A binder to this site had to cover a small greasy patch ringed by acidic side chains, making nonpolar contact without stranding the nearby charges away from water. The target was a thioredoxin family protein from the Telluria group, possibly a single domain of it, and the binder was an antibody Fv. All structures and binding effects described here were predicted by computation, and none was measured in a laboratory.

Target sequence: MNDTIETGFGPTFYHDGCSTCLQIADIFGRLMPGLAIVDLSKDAARIAEAEMLGVSVLPCLVADGEVLPVSQHSMLSELAEGAH

Starting design: VH: DVQLQESGPSLVKPSQTLSLTCSVTGDSITSSAWSWIRKFPGNRLEYMGYVNSEGNAKYNPSLKSRISITRDTSKNQYYLDLNSVTTEDTATYYCANLLLKYWGQGTLVTVSA VL: DIVLTQSPATLSVTPGNSVSLSCRASQSIDERLHWYQQKSHESPRLLIKYASTLLSGIPSRFSGSGSGTDFTLSINSVETEDFGMYFCQQRQNGRVTFGGGTKLEIK

Backbone model:
């Protein structure tokens, strides 16, 4: 339990809001009931946080201080260009 | 045109809580995440933590039992509380955005009996 | 945590000469290394992100290179406004650390 404090928030799944990412997010949400799912197309305020944590390809799982790309569907930098 | 300005006491006694405010203008604090950083005498920089757009905070593990970062969206301000300070907490404290591009001017806090 | 070691600690240079500042990471951070300048009584200023990407408004005499563990900030033809402290910074896995700094001073 103490080791999860270093990452701040429990496990988080970041995605770009496309139909493929939504399907993957749905699967992960059912497999991991405590998972926070963040749609970066709808929550641009969290793009910088994903970048801070080391997310580069989407969709991506961040858990226990690890950045775990799930697939190479899109790049965070593409969303960050639009967010400015 | 994001601007950040630290405010708070410049002198704090050991064992007390160091409390600082960062006032943000030019953007809503709910549209991003916001950091605290400090620079010790001797030019060592330490990242302290951040509060995200939803009000949730993440902290440097070295500070985790003593630090709290909170915000007040109605005032467009966010805060640092550092408990149980010692003279080793003497530093210049900076607020900044999450990716550390926009920084406040910094405020020196001296911890001394 | 990833330790960033900057060298030299102090670098004395005559304006007009070129310099290179070193930052070494204790483990690979790919290109995820950022450079800051801090002049006396000012806040840090981001110069370069992701090892080599120069921020808008930063003079072109600044450049960065490197990947993995070894990184270099170069200043071509140092100007008097360039003197001050230089820090490298990384944030791999959300754990932010800074180098100990290099002081660039007039010779």
């Amino acid at each position: 339990m103490n080791d999860t404090i270093e990452t701040g928030f429990g496990p988080t799944f970041y995605h770009d809001g496309c139909s493929t990412c939504l399907q993957i997010a749905d699967i992960f949400g059912r497999l991991m009931p405590g998972l926070a799912i963040v749609d970066l197309s709808k929550d641009a305020a969290r793009i910088a946080e994903a970048e801070m944590l080391g997310v580069s390809v989407l969709p991506c799982l961040v858990a226990d201080g690890e950045v775990l790309p799930v697939s190479q569907h899109s790049m965070l930098s593409e969303l960050a260009e639009g967010a400015h | 045109d994001v601007q950040l300005q630290e405010s708070g006491p410049s002198l704090v006694k050991p064992s007390q809580t160091l409390s600082l405010t960062c006032s943000v203008t030019g953007d809503s604090i709910t549209s991003s995440a916001w950091s605290w950083i400090r620079k010790f005498p001797g030019n060592r920089l330490e990242y302290m933590g951040y509060v995200n757009s939803e009000g949730n905070a993440k902290y440097n593990p070295s500070l985790k039992s003593r630090i709290s970062i909170t915000r007040d969206t109605s005032k467009n301000q966010y805060y640092l509380d550092l408990n149980s300070v010692t003279t080793e907490d003497t530093a210049t404290y900076y607020c900044a955005n999450l990716l550390l591009k926009y920084w406040g001017q910094g405020t020196l806090v001296t911890v001394s009996a | 945590d990833i330790v960033l070691t900057q060298s030299p600690a102090t670098l004395s240079v005559t304006p007009g000469n070129s310099v290179s500042l070193s930052c070494r990471a204790s483990q690979s951070i790919d290109e995820r290394l950022h450079w800051y300048q801090q002049k006396s009584h000012e806040s840090p200023r981001l110069l370069i992100k992701y090892a080599s990407t120069l921020l808008s408004g930063i003079p072109s005499r600044f450049s960065g290179s490197g990947s993995g563990t070894d990184f270099t900030l170069s200043i071509n033809s140092v100007e008097t406004e360039d003197f001050g402290m230089y820090f490298c910074q990384q944030r791999q896995n959300g754990r932010v650390t800074f180098g100990g700094g290099t002081k660039l001073e007039i010779k």

Numbering runs sequentially along each chain. Antibody residues carry VH or VL, and unprefixed residues belong to the target.

At the start, VH L98 and VH L99 of CDR-H3 lay against the helix bearing A48, E49, E51 and M52. CDR-H2 covered F9 and E49, while VL Y50 and VL R91 engaged E51. A script chose each round's mutations and applied them to the baseline, the best design up to that point.

Round 1 introduced VH L100F + VL N93L, and predicted binding improved. In CDR-H3, VH F100 reached M52, where the leucine had made no steady contact. In CDR-L3, VL N93 had only grazed the target, whereas VL L93 rested against G65, E66 and V67 and formed a backbone hydrogen bond with L53. Added nonpolar contact plausibly outweighed the loss of the salt bridge from VL R91 to E51. Both mutations entered the baseline.

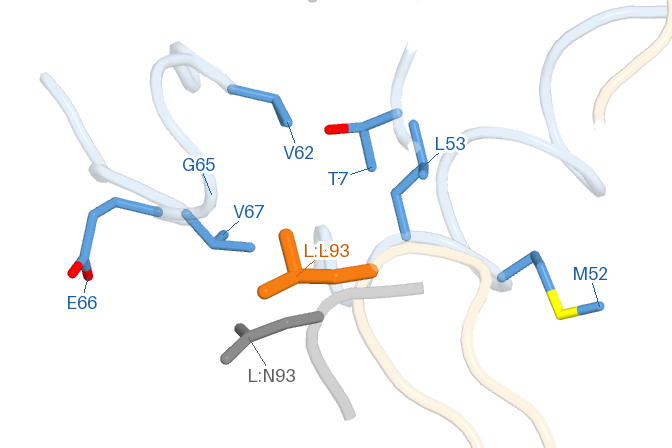
VL N93L near L53, G65, E66 and V67, with the old side chain gray, the new one orange and target residues blue. These views use one predicted model apiece and draw its polar contacts as dashes; the description keeps to bonds found in a majority of the models.

With VH L99I + VL L93N, round 2 was predicted to bind far worse. VH I99 gave up A48, E51 and M52 and touched H84 instead, perhaps because isoleucine, branching closer to the backbone, fitted the helix poorly. VL N93 kept the backbone bond to L53 but lost G65, E66 and V67. Either loss could have mattered, and the baseline stayed.

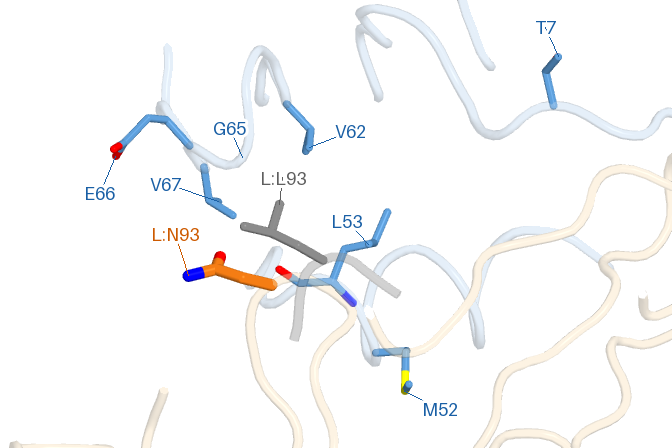
VL L93N beside L53, G65, E66 and V67.

Round 3 tried VH K58M + VL T97N and left predicted binding about unchanged. In CDR-H2, methionine retained the lysine's contact with F9 but dropped I5 and T7, while VH D27 gained a hydrogen bond to H84. Neither residue at VL 97 engaged the target steadily. The pair was not kept.

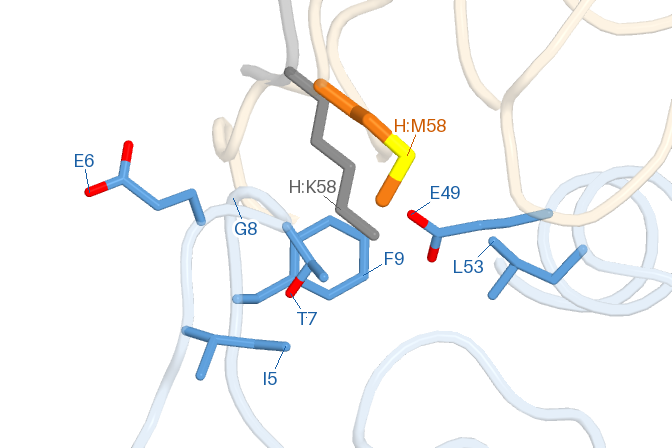
VH K58M near I5, T7 and F9.

VL G94D + VL T97F, in round 4, ranked lower. VL G94 had made a backbone hydrogen bond with M52, but aspartate merely brushed T7 and L53. The binder shifted, and VH Y50 and VH N52 lost contacts with E49. Since VL 97 still made no steady contact, a side chain crowding the glycine's place was the likelier cause.

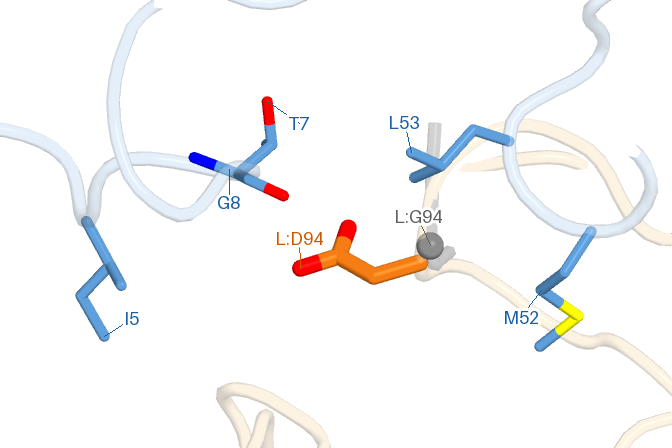
VL G94D near T7, M52 and L53.

Round 5 combined VH N56Y + VH Y59L + VH L98I and was expected to enhance affinity. VH Y56 added G8 to the existing F9 contact, VH L59 skimmed E6 where tyrosine had skimmed I5, and VH I98 met A48, E49 and M52 just as leucine had. The binder settled differently, with VH K58 leaving I5 and T7. These modest changes singled out no cause, and all three mutations were carried forward.

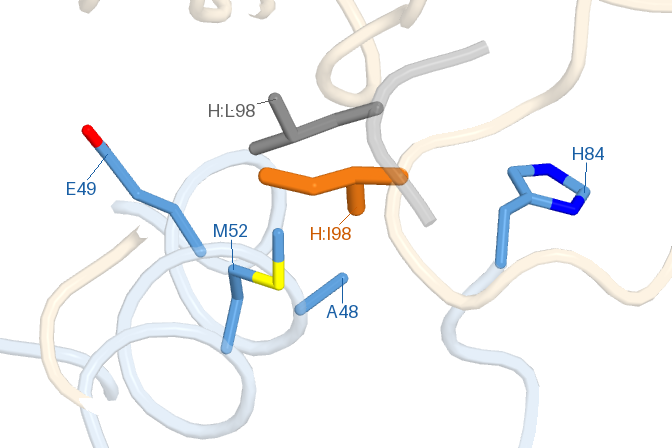
VH L98I against A48, E49 and M52.

For VH E54D + VH L99D in round 6, the predicted effect was strongly negative. The shorter acid at VH 54 traded an awkward approach to D43 for a salt bridge with R46. However, VH D99 lost the leucine's hold on A48, E51, M52 and H84, and the binder moved, making new contacts near the target's N-terminus. An acid probably suited neither the nonpolar patch nor neighboring E51, and it may have masked a benefit at VH 54.

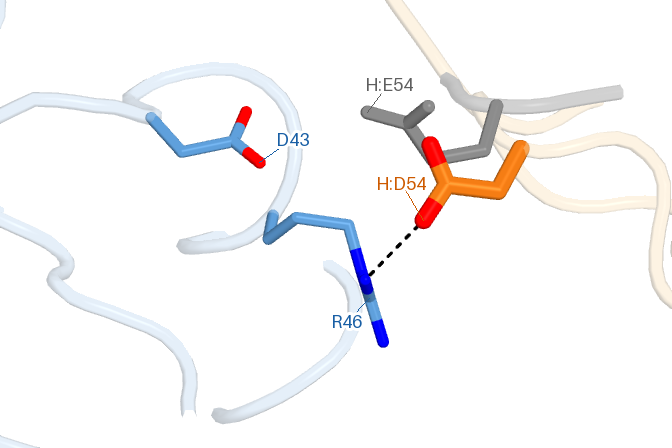
VH E54D with D43 and R46.

In round 7, VH S32D + VH Y56N ranked about level with the baseline, which was retained. In CDR-H1, VH D32 lost the serine's contact with H84 and only grazed A45 and A48. The restored VH N56 kept F9 but not G8. Either both changes mattered little or their effects cancelled.

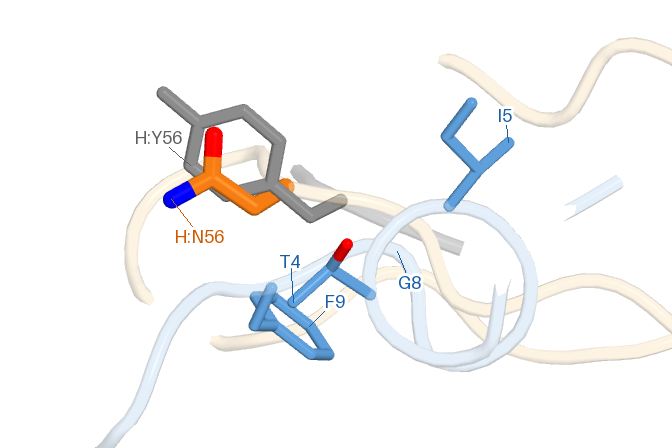
VH Y56N near G8 and F9.

Predicted binding was reduced in round 8 by VL R91Y + VL G94Y. VL Y91 touched M52 as arginine had, but VL Y94 lacked the glycine's backbone bond to that residue. VH F100 also left M52, and VH Y56 left G8. Like aspartate before it, tyrosine may have been too large at VL 94, although the change at VL 91 could have contributed.

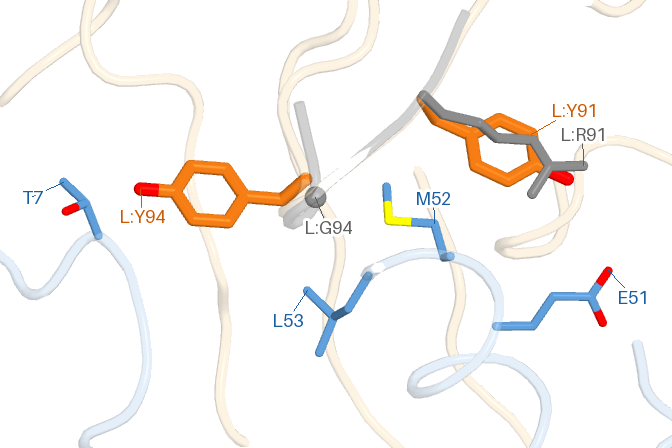
VL G94Y and VL R91Y near E51, M52 and L53.

Round 9, VH S32T + VH N52D, was expected to reduce affinity. VH N52 had touched F9 and hydrogen-bonded to E49. Aspartate, with no amide hydrogen to donate, instead set a negative charge beside that glutamate, and VH Y50 lost its own bond to E49. Repulsion was a natural explanation, though VH T32 also gave up the serine's contact with H84.

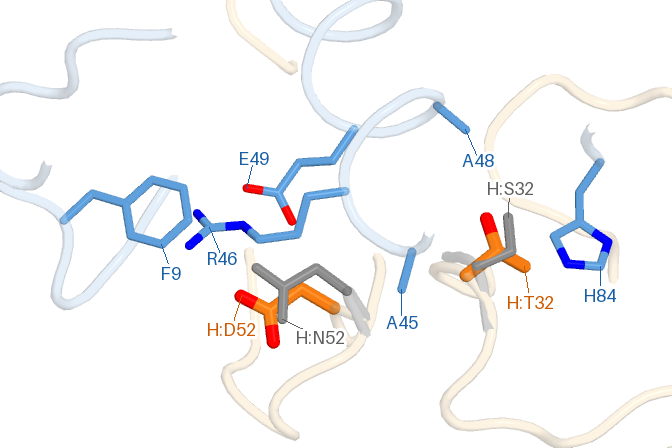
VH N52D and VH S32T near F9, A45, A48, E49 and H84.

Round 10 paired VH Y56N + VL E31Q, and the design ranked higher. This time VH N56 covered both G8 and F9, as tyrosine had, and VH K58 gained a salt bridge with E6, although VH N52 left F9. In CDR-L1, VL 31 made no steady contact before or after. Removing its negative charge may have eased the approach to an acidic surface, but that was not tested alone. This became the baseline.

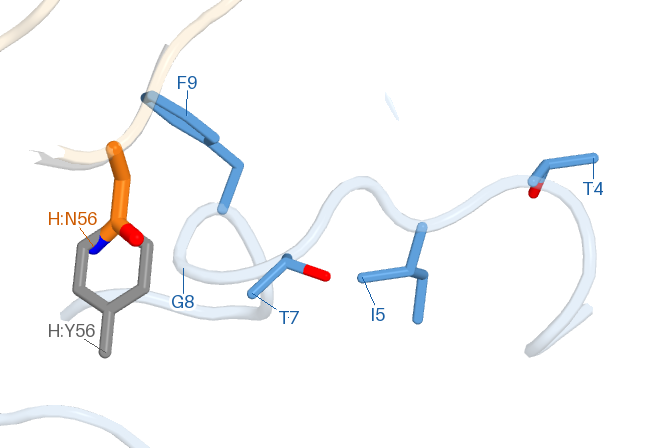
VH Y56N with T7, G8 and F9.

The predicted effect of VH S32Q + VH N97V in round 11 was negative. VH S32 and VH N97 had each hydrogen-bonded to the backbone of H84. The longer glutamine only brushed A45 and A48, and valine had no polar side chain to offer. Salt bridges appeared from VH E54 to R46 and from VL R91 to E51, but apparently did not compensate. The backbone bonds from VH L59 to E6 and from VL L93 to M52 also disappeared.

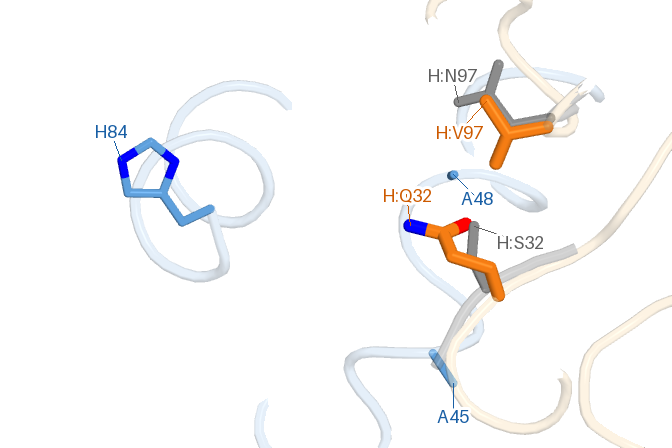
VH S32Q and VH N97V near A45, A48 and H84.

Round 12 brought VH T30A + VH A57Y + VH L99R, and predicted binding fell sharply. VH 30 remained marginal to A45, and VH Y57 reached T7, where alanine had skimmed E6 and F9. VH R99 kept A48, formed a salt bridge with E51 and extended to A83 and H84, but abandoned M52. The backbone bonds to E6 and M52 were lost again. Charge pairing seemed a poor substitute for the leucine's fit.

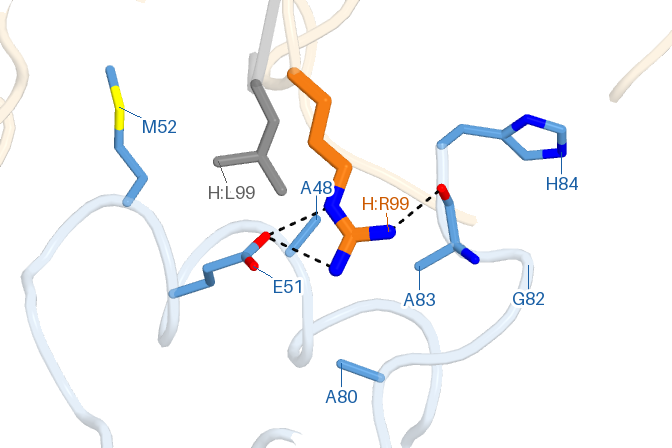
VH L99R among A48, E51, M52, A83 and H84.

VH I98L + VH L99R ranked far lower in round 13. VH L98 preserved the isoleucine's contacts with A48, E49 and M52. Arginine again paired with E51 and left M52, while VH K58 and VH L59 lost their bonds to E6. With a different and conservative partner mutation, this result strengthened the inference that arginine was the liability.

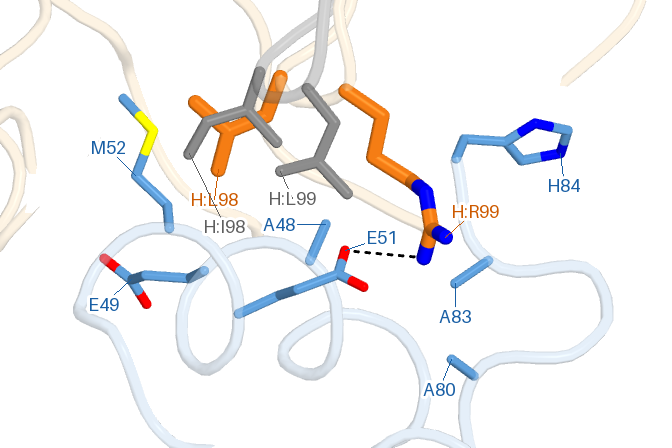
VH L99R and VH I98L near A48, E49, E51, M52 and H84.

Round 14 tested VH S53R + VH Y102K, which was predicted to bind far worse. VH S53 had sat against A45, and VH Y102 had lightly touched H84. The mutant could not be placed reliably on the target, so no new contacts could explain the result. Arginine might have been too bulky there or repelled by R46, but that remained conjecture.

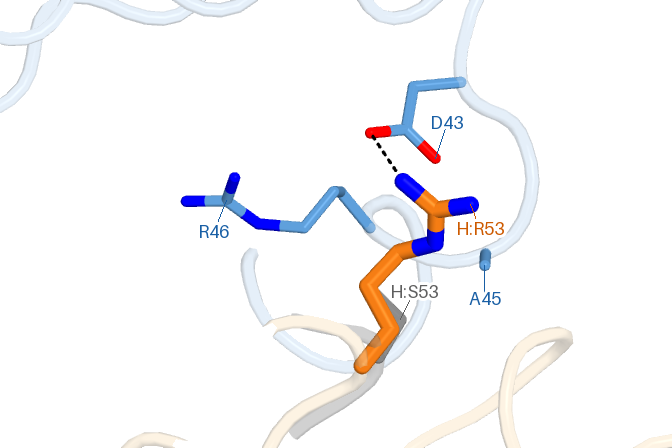
VH S53R near D43, A45 and R46.

With VH S31N + VL L93F, round 15 showed reduced predicted binding. VH 31 stayed at the fringe of A45. VL F93 still covered G65, E66 and V67, but lost the leucine's backbone bonds with M52 and L53. VH F100 left M52, and the bonds to E6 vanished. The larger ring may have held CDR-L3 too far out for backbone pairing.

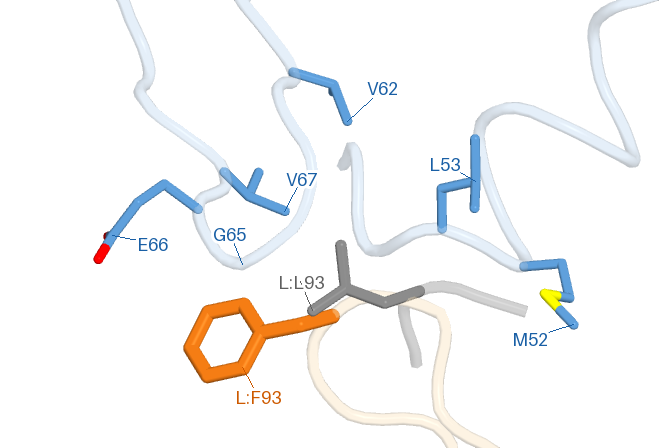
VL L93F with M52, L53, G65, E66 and V67.

Round 16 made VH S32D + VL G94N and ranked lower. VH D32 lost the serine's bond to the H84 backbone. VL N94 grazed M52 and L53 much as glycine did in this baseline, yet its neighbor VL L93 lost the backbone bond to M52, and VH F100 slipped off that residue. The decline fitted a preference for glycine at VL 94, though the aspartate may have shared the cost.

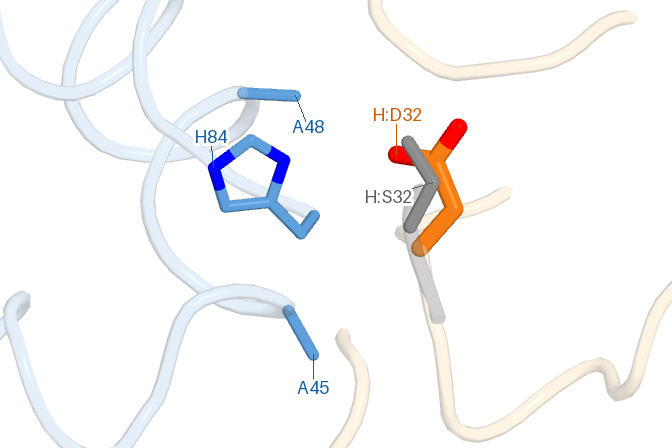
VH S32D near A45, A48 and H84.

The best design was the baseline from round 10, which differed from the start by VH Y59L + VH L98I + VH L100F + VL E31Q + VL N93L. It was predicted to bind far better than the starting Fv, with a confidently modelled interface.

Final design: VH: DVQLQESGPSLVKPSQTLSLTCSVTGDSITSSAWSWIRKFPGNRLEYMGYVNSEGNAKLNPSLKSRISITRDTSKNQYYLDLNSVTTEDTATYYCANILFKYWGQGTLVTVSA VL: DIVLTQSPATLSVTPGNSVSLSCRASQSIDQRLHWYQQKSHESPRLLIKYASTLLSGIPSRFSGSGSGTDFTLSINSVETEDFGMYFCQQRQLGRVTFGGGTKLEIK

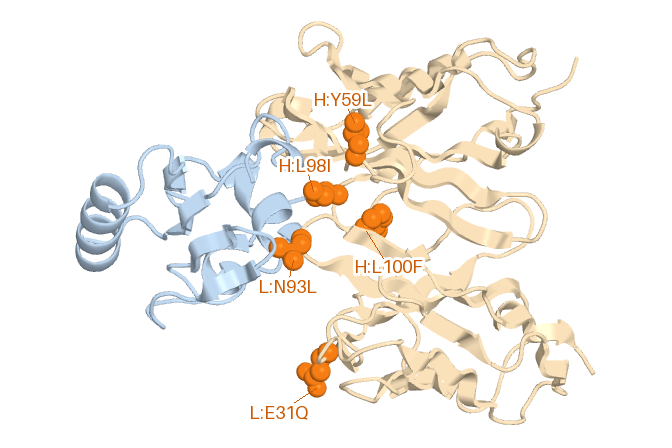
The whole final complex, with the target pale blue, the binder pale orange and side chains that differ from the start as orange spheres.

Overall, the predictions favored a close nonpolar fit around M52: leucine at VH 99, isoleucine or leucine at VH 98 and phenylalanine at VH 100, alongside VH Y47, VH Y50 and VL V96. In CDR-L3 they favored leucine at VL 93, covering G65 to V67 while its backbone paired with M52 and L53, and glycine at VL 94.

Around that core, they favored neutral hydrogen-bond donors for the acids, with VH Y50 and VH N52 at E49 and VL Y50 at E51. VH K58 paired with E6, and asparagine sufficed at VH 56 over F9. VH S32 and VH N97 held the backbone of H84, although that residue ended the sequence shown and might sit differently in a longer protein.

The predictions argued most consistently against replacing VH L99, even with isoleucine, and against adding a side chain at VL 94. They also disfavored asparagine or phenylalanine at VL 93, an acid facing E49, and salt bridges gained at the expense of contact with M52. Because every round combined mutations, these preferences were inferences, firmest where they recurred with different partners.